The target is cytochrome c from Cytophagaceae: MKTISKFIMTVALGVAAFGFEAKAEDFPADIKPLMQKYTCFACHKVDARLVGPAYKDVAKKKYSVDKIVALIAKPQPSNWPGYPPMAPMTNVPKEDAVKLAKYIISLK

The starting nanobody, numbered sequentially along its chain, is: QVQLQESGGGLVQPGGSLRLSCAASGDFSSSDIVGWYRQAPGHQRELVAVKPDERYIPYTESVKGRFTISRDNARKMVYLQMNSLKPEDTAVYYCNALRLLPGSSRSDAIDYWGQGTQVTVSS

Folding the sequences together gives this model.
Amino acid sequence: MKTISKFIMTVALGVAAFGFEAKAEDFPADIKPLMQKYTCFACHKVDARLVGPAYKDVAKKKYSVDKIVALIAKPQPSNWPGYPPMAPMTNVPKEDAVKLAKYIISLK
Amino acid sequence: QVQLQESGGGLVQPGGSLRLSCAASGDFSSSDIVGWYRQAPGHQRELVAVKPDERYIPYTESVKGRFTISRDNARKMVYLQMNSLKPEDTAVYYCNALRLLPGSSRSDAIDYWGQGTQVTVSS
Repeated sequence: MKTISKFIMTVALGVAAFGFEAKAEDFPADIKPLMQKYTCFACHKVDARLVGPAYKDVAKKKYSVDKIVALIAKPQPSNWPGYPPMAPMTNVPKEDAVKLAKYIISLK
Repeated sequence: QVQLQESGGGLVQPGGSLRLSCAASGDFSSSDIVGWYRQAPGHQRELVAVKPDERYIPYTESVKGRFTISRDNARKMVYLQMNSLKPEDTAVYYCNALRLLPGSSRSDAIDYWGQGTQVTVSS
């Protein structure tokens, strides 16, 4: 009997991903480490509000990449009435901020 | 309804420590998202720390390593431990609780704010 049980741990890991991951969105592989590193998903989801707006709602603003990069470093809370202010993310290098911004504007 | 009351502010020398407390009353829930914000004169209110869950606790960069947010759900308390205080930390500090609304949690929430407590770090 070829034991699929050699990969039982993979099945368990797959099962653990579904209910637990309301806070760990399915980000692209090149984006997920950045979202984790800078704790973005602690306050944001892709398609629903958390502390901050959904990233799809940010995408609807039709900001340029450069505008989102600037807003990551210096947020403007007046853009989002009814949300608490976001902290300036001055620890995000421009290279990473550009990757995040390109991902955000690609959302529909 | 939730009511929040901050305490523990005061005057402190640079390098000193303060512990802010926020007492919640009413139907405060362990699922409410708690945070601390501050506002200096002539500035907009800014995030200090927010605690969406136990794993990831965002802090504004200027306070990382110096400030710690915590909560005690049994006592309905939220705390901010502030160490290595600097004159730049002088502000009114506000406790916040954010409730995501059932049936509309995708877009709607209620913010509850305390009245604030003054922290002054002498120069």

All structures here are predicted, and every effect on binding is computed from those models rather than measured.

## Round 1: D53S

D53S, in the binder's CDR2, comes out behind the starting design in the prediction. The swap trades a negative charge for a small hydroxyl. Neither version has a reliable placement on the target, so no contacts explain the difference.

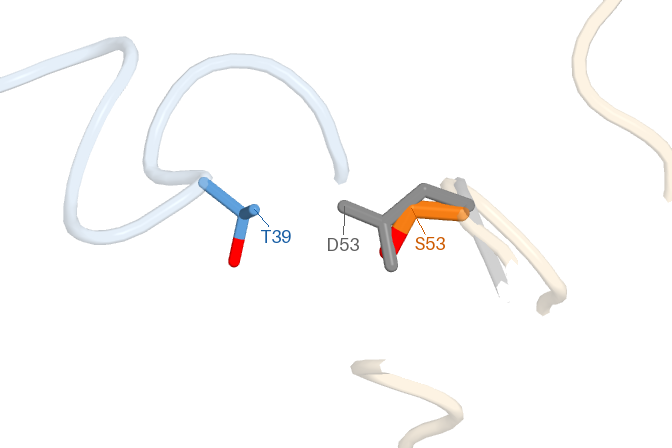
D53S near target T39, with the old binder laid onto the new pose, the old side chain gray, the new one orange and target residues blue. Each close-up shows one of several predicted models, with close polar atoms joined by dashes; a bond that most other predictions lack is treated as absent in the text.

## Round 2: P52I/A109D

P52I/A109D is predicted to diminish binding. A branched hydrophobe replaces a rigid proline in CDR2, and CDR3 gains an acid. The docking remains too uncertain to interpret either swap.

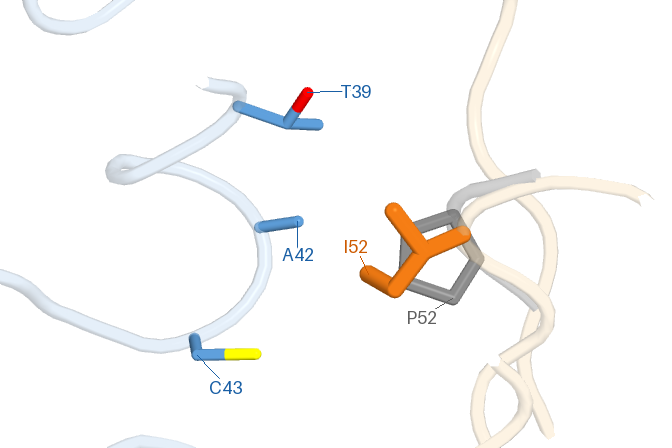
P52I with target T39, A42 and C43, the old binder laid onto the new pose.

## Round 3: P52I/R55V/R106L

With P52I/R55V/R106L, the prediction falls behind the start. All three new side chains are hydrophobic, and CDR2 and CDR3 each lose an arginine, but the greasier loops find no definite site.

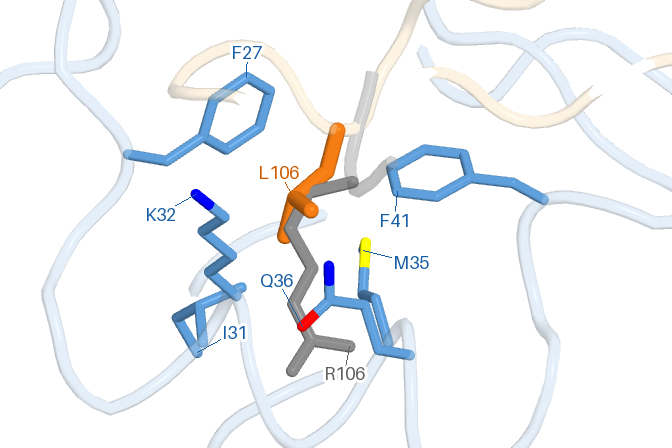
R106L with target F27, I31, M35 and F41, the old binder laid onto the new pose.

## Round 4: P52R/P58E

P52R/P58E comes out behind in the prediction. Replacing two CDR2 prolines with charged residues should loosen the backbone and make it more polar. The model still cannot place the binder with confidence.

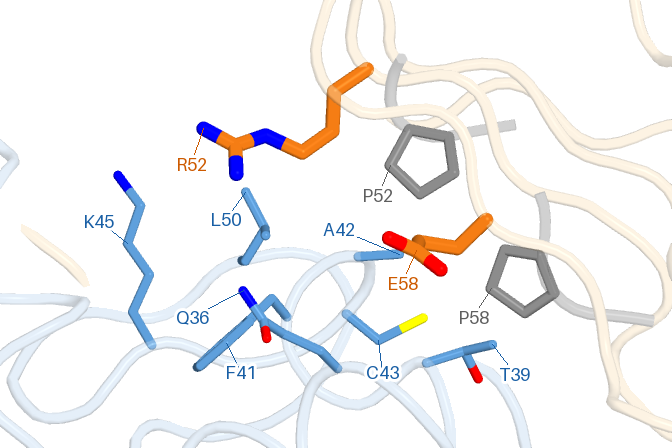
P52R/P58E with target T39, F41, A42, K45 and L50.

## Round 5: R106M/S107E

Predicted binding diminishes with R106M/S107E. This stretch of CDR3 turns more negative, losing an arginine and gaining a glutamate, and the orientation on the target stays unresolved.

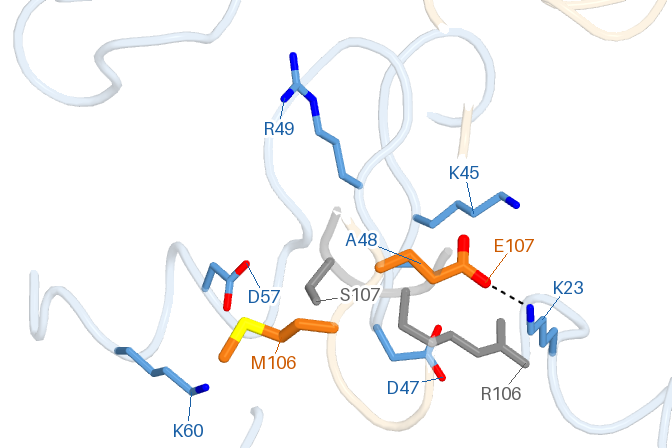
R106M/S107E with target D47, R49, D57 and K60, the old binder laid onto the new pose.

## Round 6: S105Y/A109L

S105Y/A109L trails the start in the prediction. Two small CDR3 residues become bulky ones that could bury more surface, yet no dependable interface emerges.

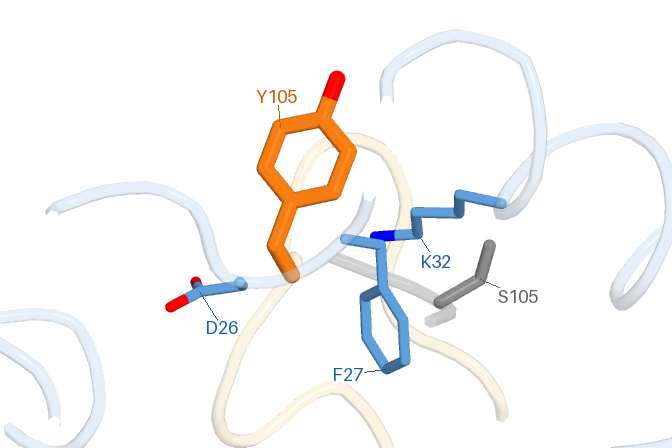
S105Y with target D26, F27 and K32, the old binder laid onto the new pose.

## Round 7: Y56F/L98F

Y56F/L98F is predicted to weaken binding. CDR2 loses a hydroxyl and the base of CDR3 gains an aromatic ring, with no trustworthy pose to say which matters. The starting design remains the incumbent.

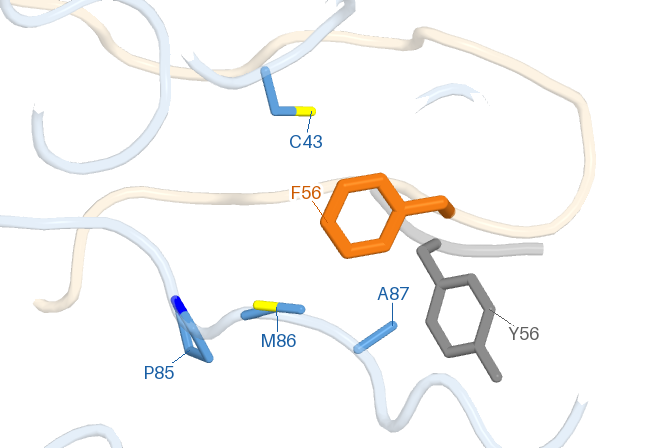
Y56F with target C43, P85, M86 and A87, the old binder laid onto the new pose.

## Round 8: Y56R/D111L

Y56R/D111L comes out far ahead in the prediction and becomes the incumbent. Where the start had no settled pose, the binder now has a defined one. Its R56, in CDR2, lies against the target's helical F41 and A42, while its L111, in CDR3, rests on P84 in a target loop.

Both contacts make chemical sense. Arginine has a long aliphatic stem that can cover nonpolar surface while its charge stays solvated. Leucine suits a proline ring better than aspartate, which is costly to strip of water. The swaps arrive together, so neither can claim the gain alone.

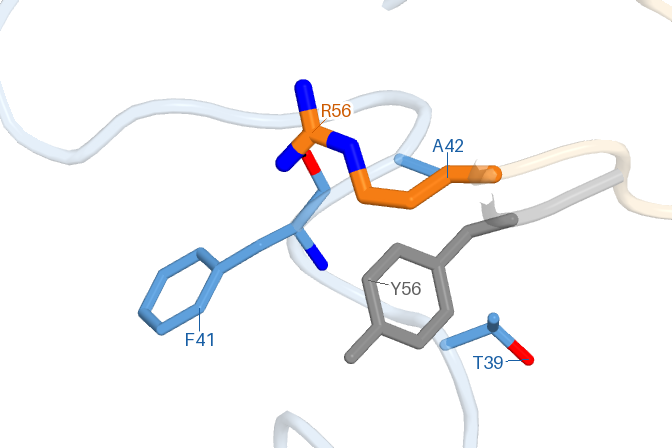
Y56R with target T39, F41 and A42.

## Round 9: R56Y/D108R/L111N

R56Y/D108R/L111N falls behind the incumbent in the prediction. Back as tyrosine, binder position 56 keeps target F41 but loses A42. Binder N111 gives up the packing on target P84 for a hydrogen bond to the backbone of G82. In CDR3, D108 had no consistent partner, and R108 only grazes the target's like-charged R49. The binder's R106 also loses its main-chain hydrogen bond to that residue.

The new polar contact apparently cannot make up for these losses, though the three swaps cannot be separated.

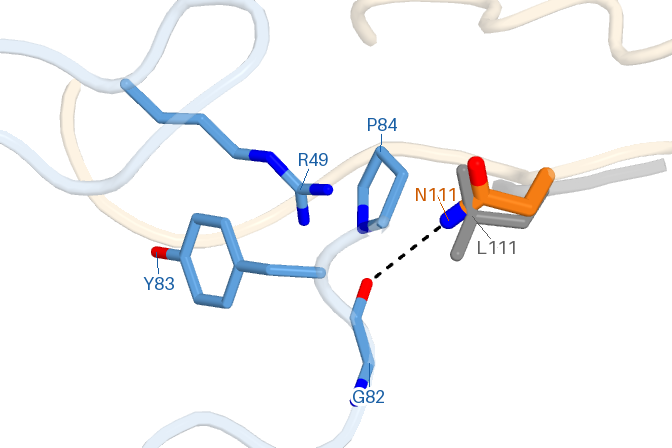
L111N with target R49, G82, Y83 and P84.

## Round 10: P52F

P52F is predicted to diminish binding sharply. The incumbent's P52, in CDR2, sits against target A42, and with phenylalanine there the whole pose becomes uncertain. This single swap shows that extra hydrophobic area is not enough here. A broad, rigid ring may not fit beside the target's helix, or losing proline may disturb the loop in a way the ring cannot repay.

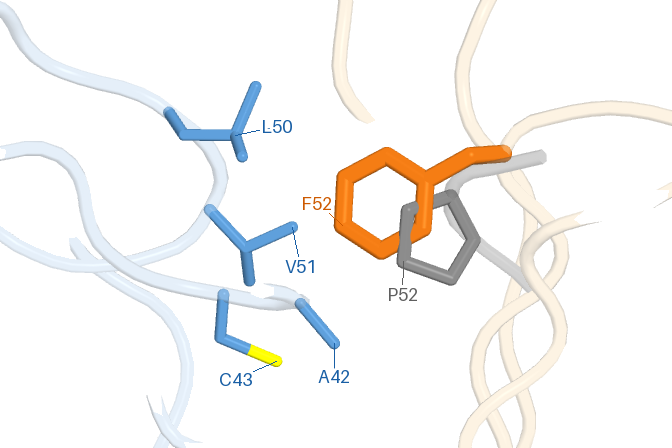
P52F with target A42, C43, L50 and V51.

## Round 11: R56S/L111F

The prediction puts R56S/L111F far behind. Binder R56 had covered target F41 and A42, and L111 had covered P84; now there is no reliable pose. Serine is probably too short to replace the arginine stem, and phenylalanine may be the wrong shape for the leucine's place. Either could be responsible.

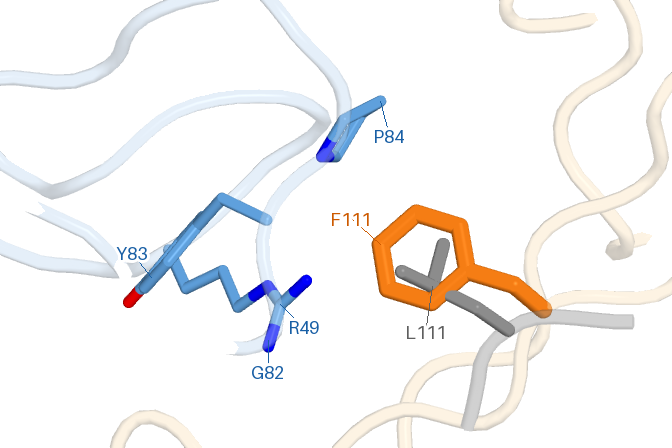
L111F with target R49, G82, Y83 and P84.

## Round 12: R106L/L111Y

Predicted binding drops steeply with R106L/L111Y, and the docking again loses definition. In the incumbent, binder R106 lies along target D47 and A48, donates a hydrogen bond to the D47 backbone and pairs main chain to main chain with R49. Leucine has neither its reach nor its polar tip.

Tyrosine, meanwhile, replaces the binder's leucine on target P84. Both aromatics tried at 111 accompany large losses, but each has a companion swap, so the case against them is circumstantial.

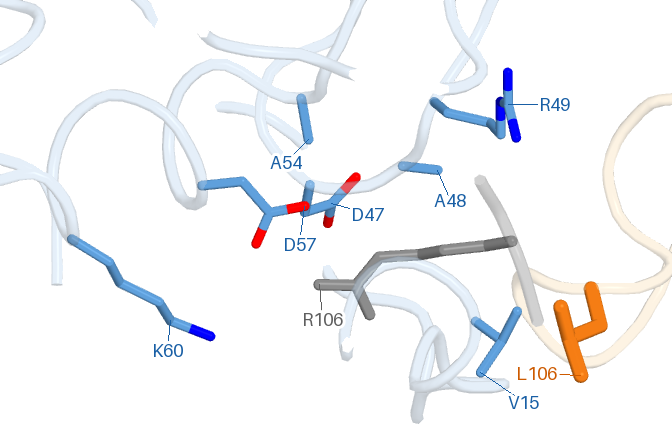
R106L with target D47, A48, R49, D57 and K60.

## Round 13: S107T

S107T comes out about level in the prediction, and the incumbent stays. The binder's S107, in CDR3, only brushes target R49, D57 and Y83, and threonine brushes R49 and Y83. An added methyl at such a peripheral position seems to matter little.

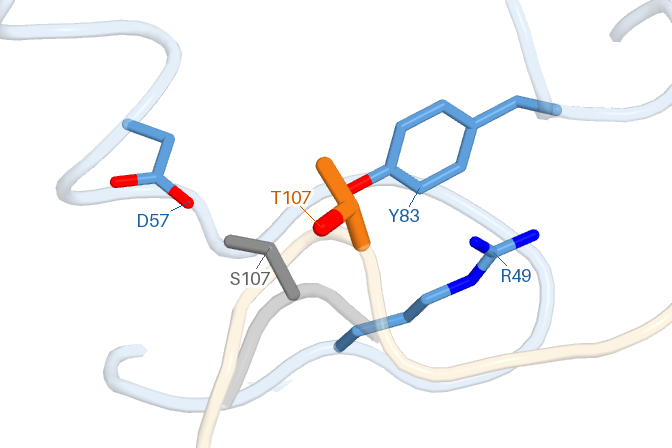
S107T with target R49, D57 and Y83.

## Round 14: I33V/P52R/L100Q

I33V/P52R/L100Q is predicted to boost binding, and all three swaps are carried forward. In CDR1, I33 had covered target L50 and V51, while the shorter valine keeps only V51. In CDR2, R52 retains the proline's contact with target A42, extends to L50 and hydrogen-bonds to the F41 backbone, despite approaching the positive K45. In CDR3, Q100 exchanges the leucine's packing on target L50 for hydrogen bonds to K45 and the R49 backbone.

The neighbors adjust too. Binder L98 picks up target L50, binder P58 reaches T39, and binder V50 shifts from V51 to C43. Binder R106 loses its main-chain bond to target R49.

The gain plausibly comes from satisfying polar groups around a hydrophobic patch that stays covered, although no swap is isolated. Arginine's presence at 52 suggests that phenylalanine's problem was shape or lack of a hydrogen-bond donor, rather than size alone. P52R also appeared in round 4, with another partner and no settled pose, so its value may depend on context.

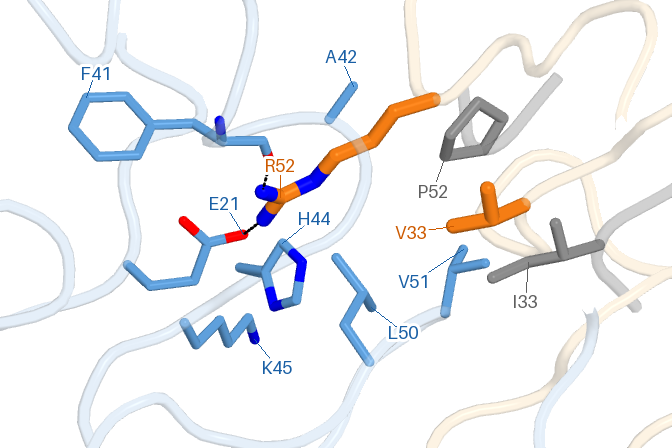
P52R and I33V with target F41, A42, K45, L50 and V51.

## Round 15: P58F

P58F moves ahead in the prediction and becomes the incumbent. The proline, in the binder's CDR2, had contacted target T39 and A42. Phenylalanine instead lies on A87 and M89, in the loop that continues from P84. Binder V33 also recovers target L50, and binder R106 regains its main-chain bond to R49.

This gain belongs to one swap. Methionine's flexible, polarizable side chain is a good partner for an aromatic ring, and alanine leaves room for it. That packing probably helps, along with the restored contacts elsewhere.

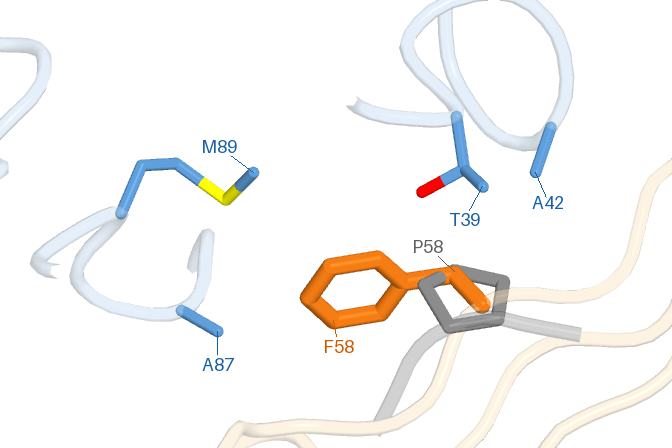
P58F with target T39, A42, A87 and M89.

## Round 16: V50I/R56K/L111P

V50I/R56K/L111P lands far behind in the prediction. The CDR2 contacts look healthy: binder I50 adds target A42 and V51 to the valine's C43, and the lysine at binder 56 still covers F41 and A42. In CDR3, however, P111 leaves target P84 and only skims R49.

Elsewhere, binder Y37 loses target P85, V33 loses V51, and L98 slides from target L50 to V51. Binder D108 gains packing and a hydrogen bond to the backbone of target R49, without rescuing the design. Weakened contact with the target's proline pair is a plausible cause, though crowding by isoleucine or the change to lysine could contribute.

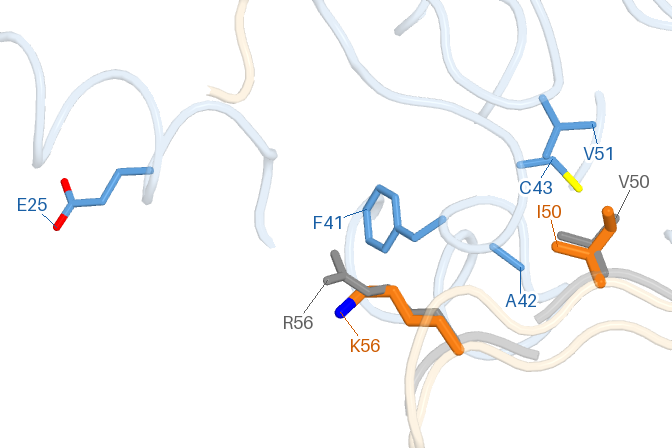
V50I and R56K with target F41, A42, C43 and V51.

## Round 17: V33D

V33D is predicted to diminish binding. The binder's valine had packed against target L50 and V51, whereas aspartate makes only glancing contact with L50. Binder L98 picks up target V51, but Y37 loses P85 and Q100 loses its bond to the R49 backbone. A carboxylate facing two aliphatic side chains is probably desolvated without compensation, and the disturbance seems to spread across the interface.

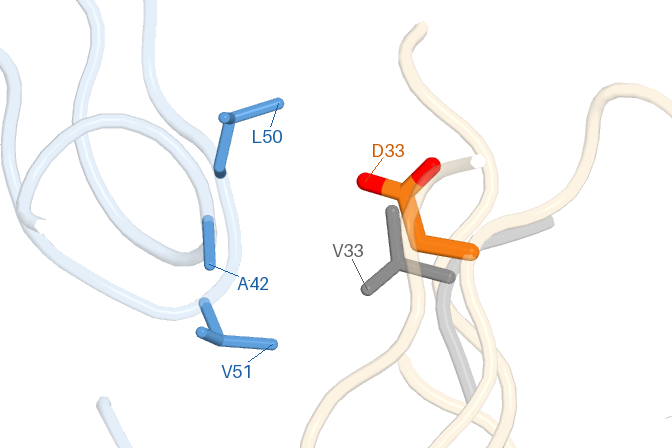
V33D with target A42, L50 and V51.

## What the target wants

The best design overall is the round 15 incumbent, I33V/P52R/Y56R/P58F/L100Q/D111L, which is far ahead of the start in the prediction and has a confidently modelled interface.

Its sequence is: QVQLQESGGGLVQPGGSLRLSCAASGDFSSSDVVGWYRQAPGHQRELVAVKRDERRIFYTESVKGRFTISRDNARKMVYLQMNSLKPEDTAVYYCNALRQLPGSSRSDAILYWGQGTQVTVSS

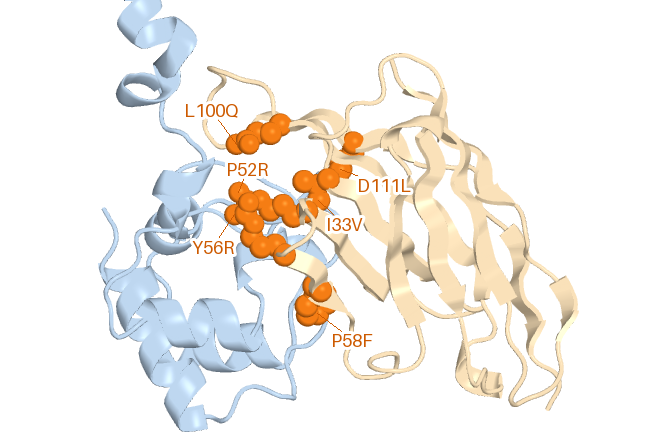
The whole final complex, with the target pale blue, the binder pale orange and the side chains that differ from the start as orange spheres.

The predictions favor nonpolar cover for the target's loops. Aliphatic side chains at binder 33 and 98 cover target L50 and V51, and binder V50 meets the nearby C43. Leucine at binder 111 joins framework Y37 and W113 over the target's P84 and P85. An aromatic at binder 58 covers target A87 and M89, helped by framework L47.

Around these patches, the models favor long side chains with polar tips. Binder R52 and R56 lie along target F41 and A42, with R52 bonding to the backbone. Binder Q100 bonds to target K45 and the R49 backbone, and framework E61 to target N91. Binder R106 pairs with the R49 main chain and forms a salt bridge to target D57. Nearby positive charges, target K45 for R52 and K60 for R106, appear tolerable.

The clearest things to avoid are an acid at binder 33 and phenylalanine at 52. On the weaker evidence of combined swaps, the predictions also discourage giving up arginine at 56 or 106, or putting an aromatic, asparagine or proline in place of the leucine at 111.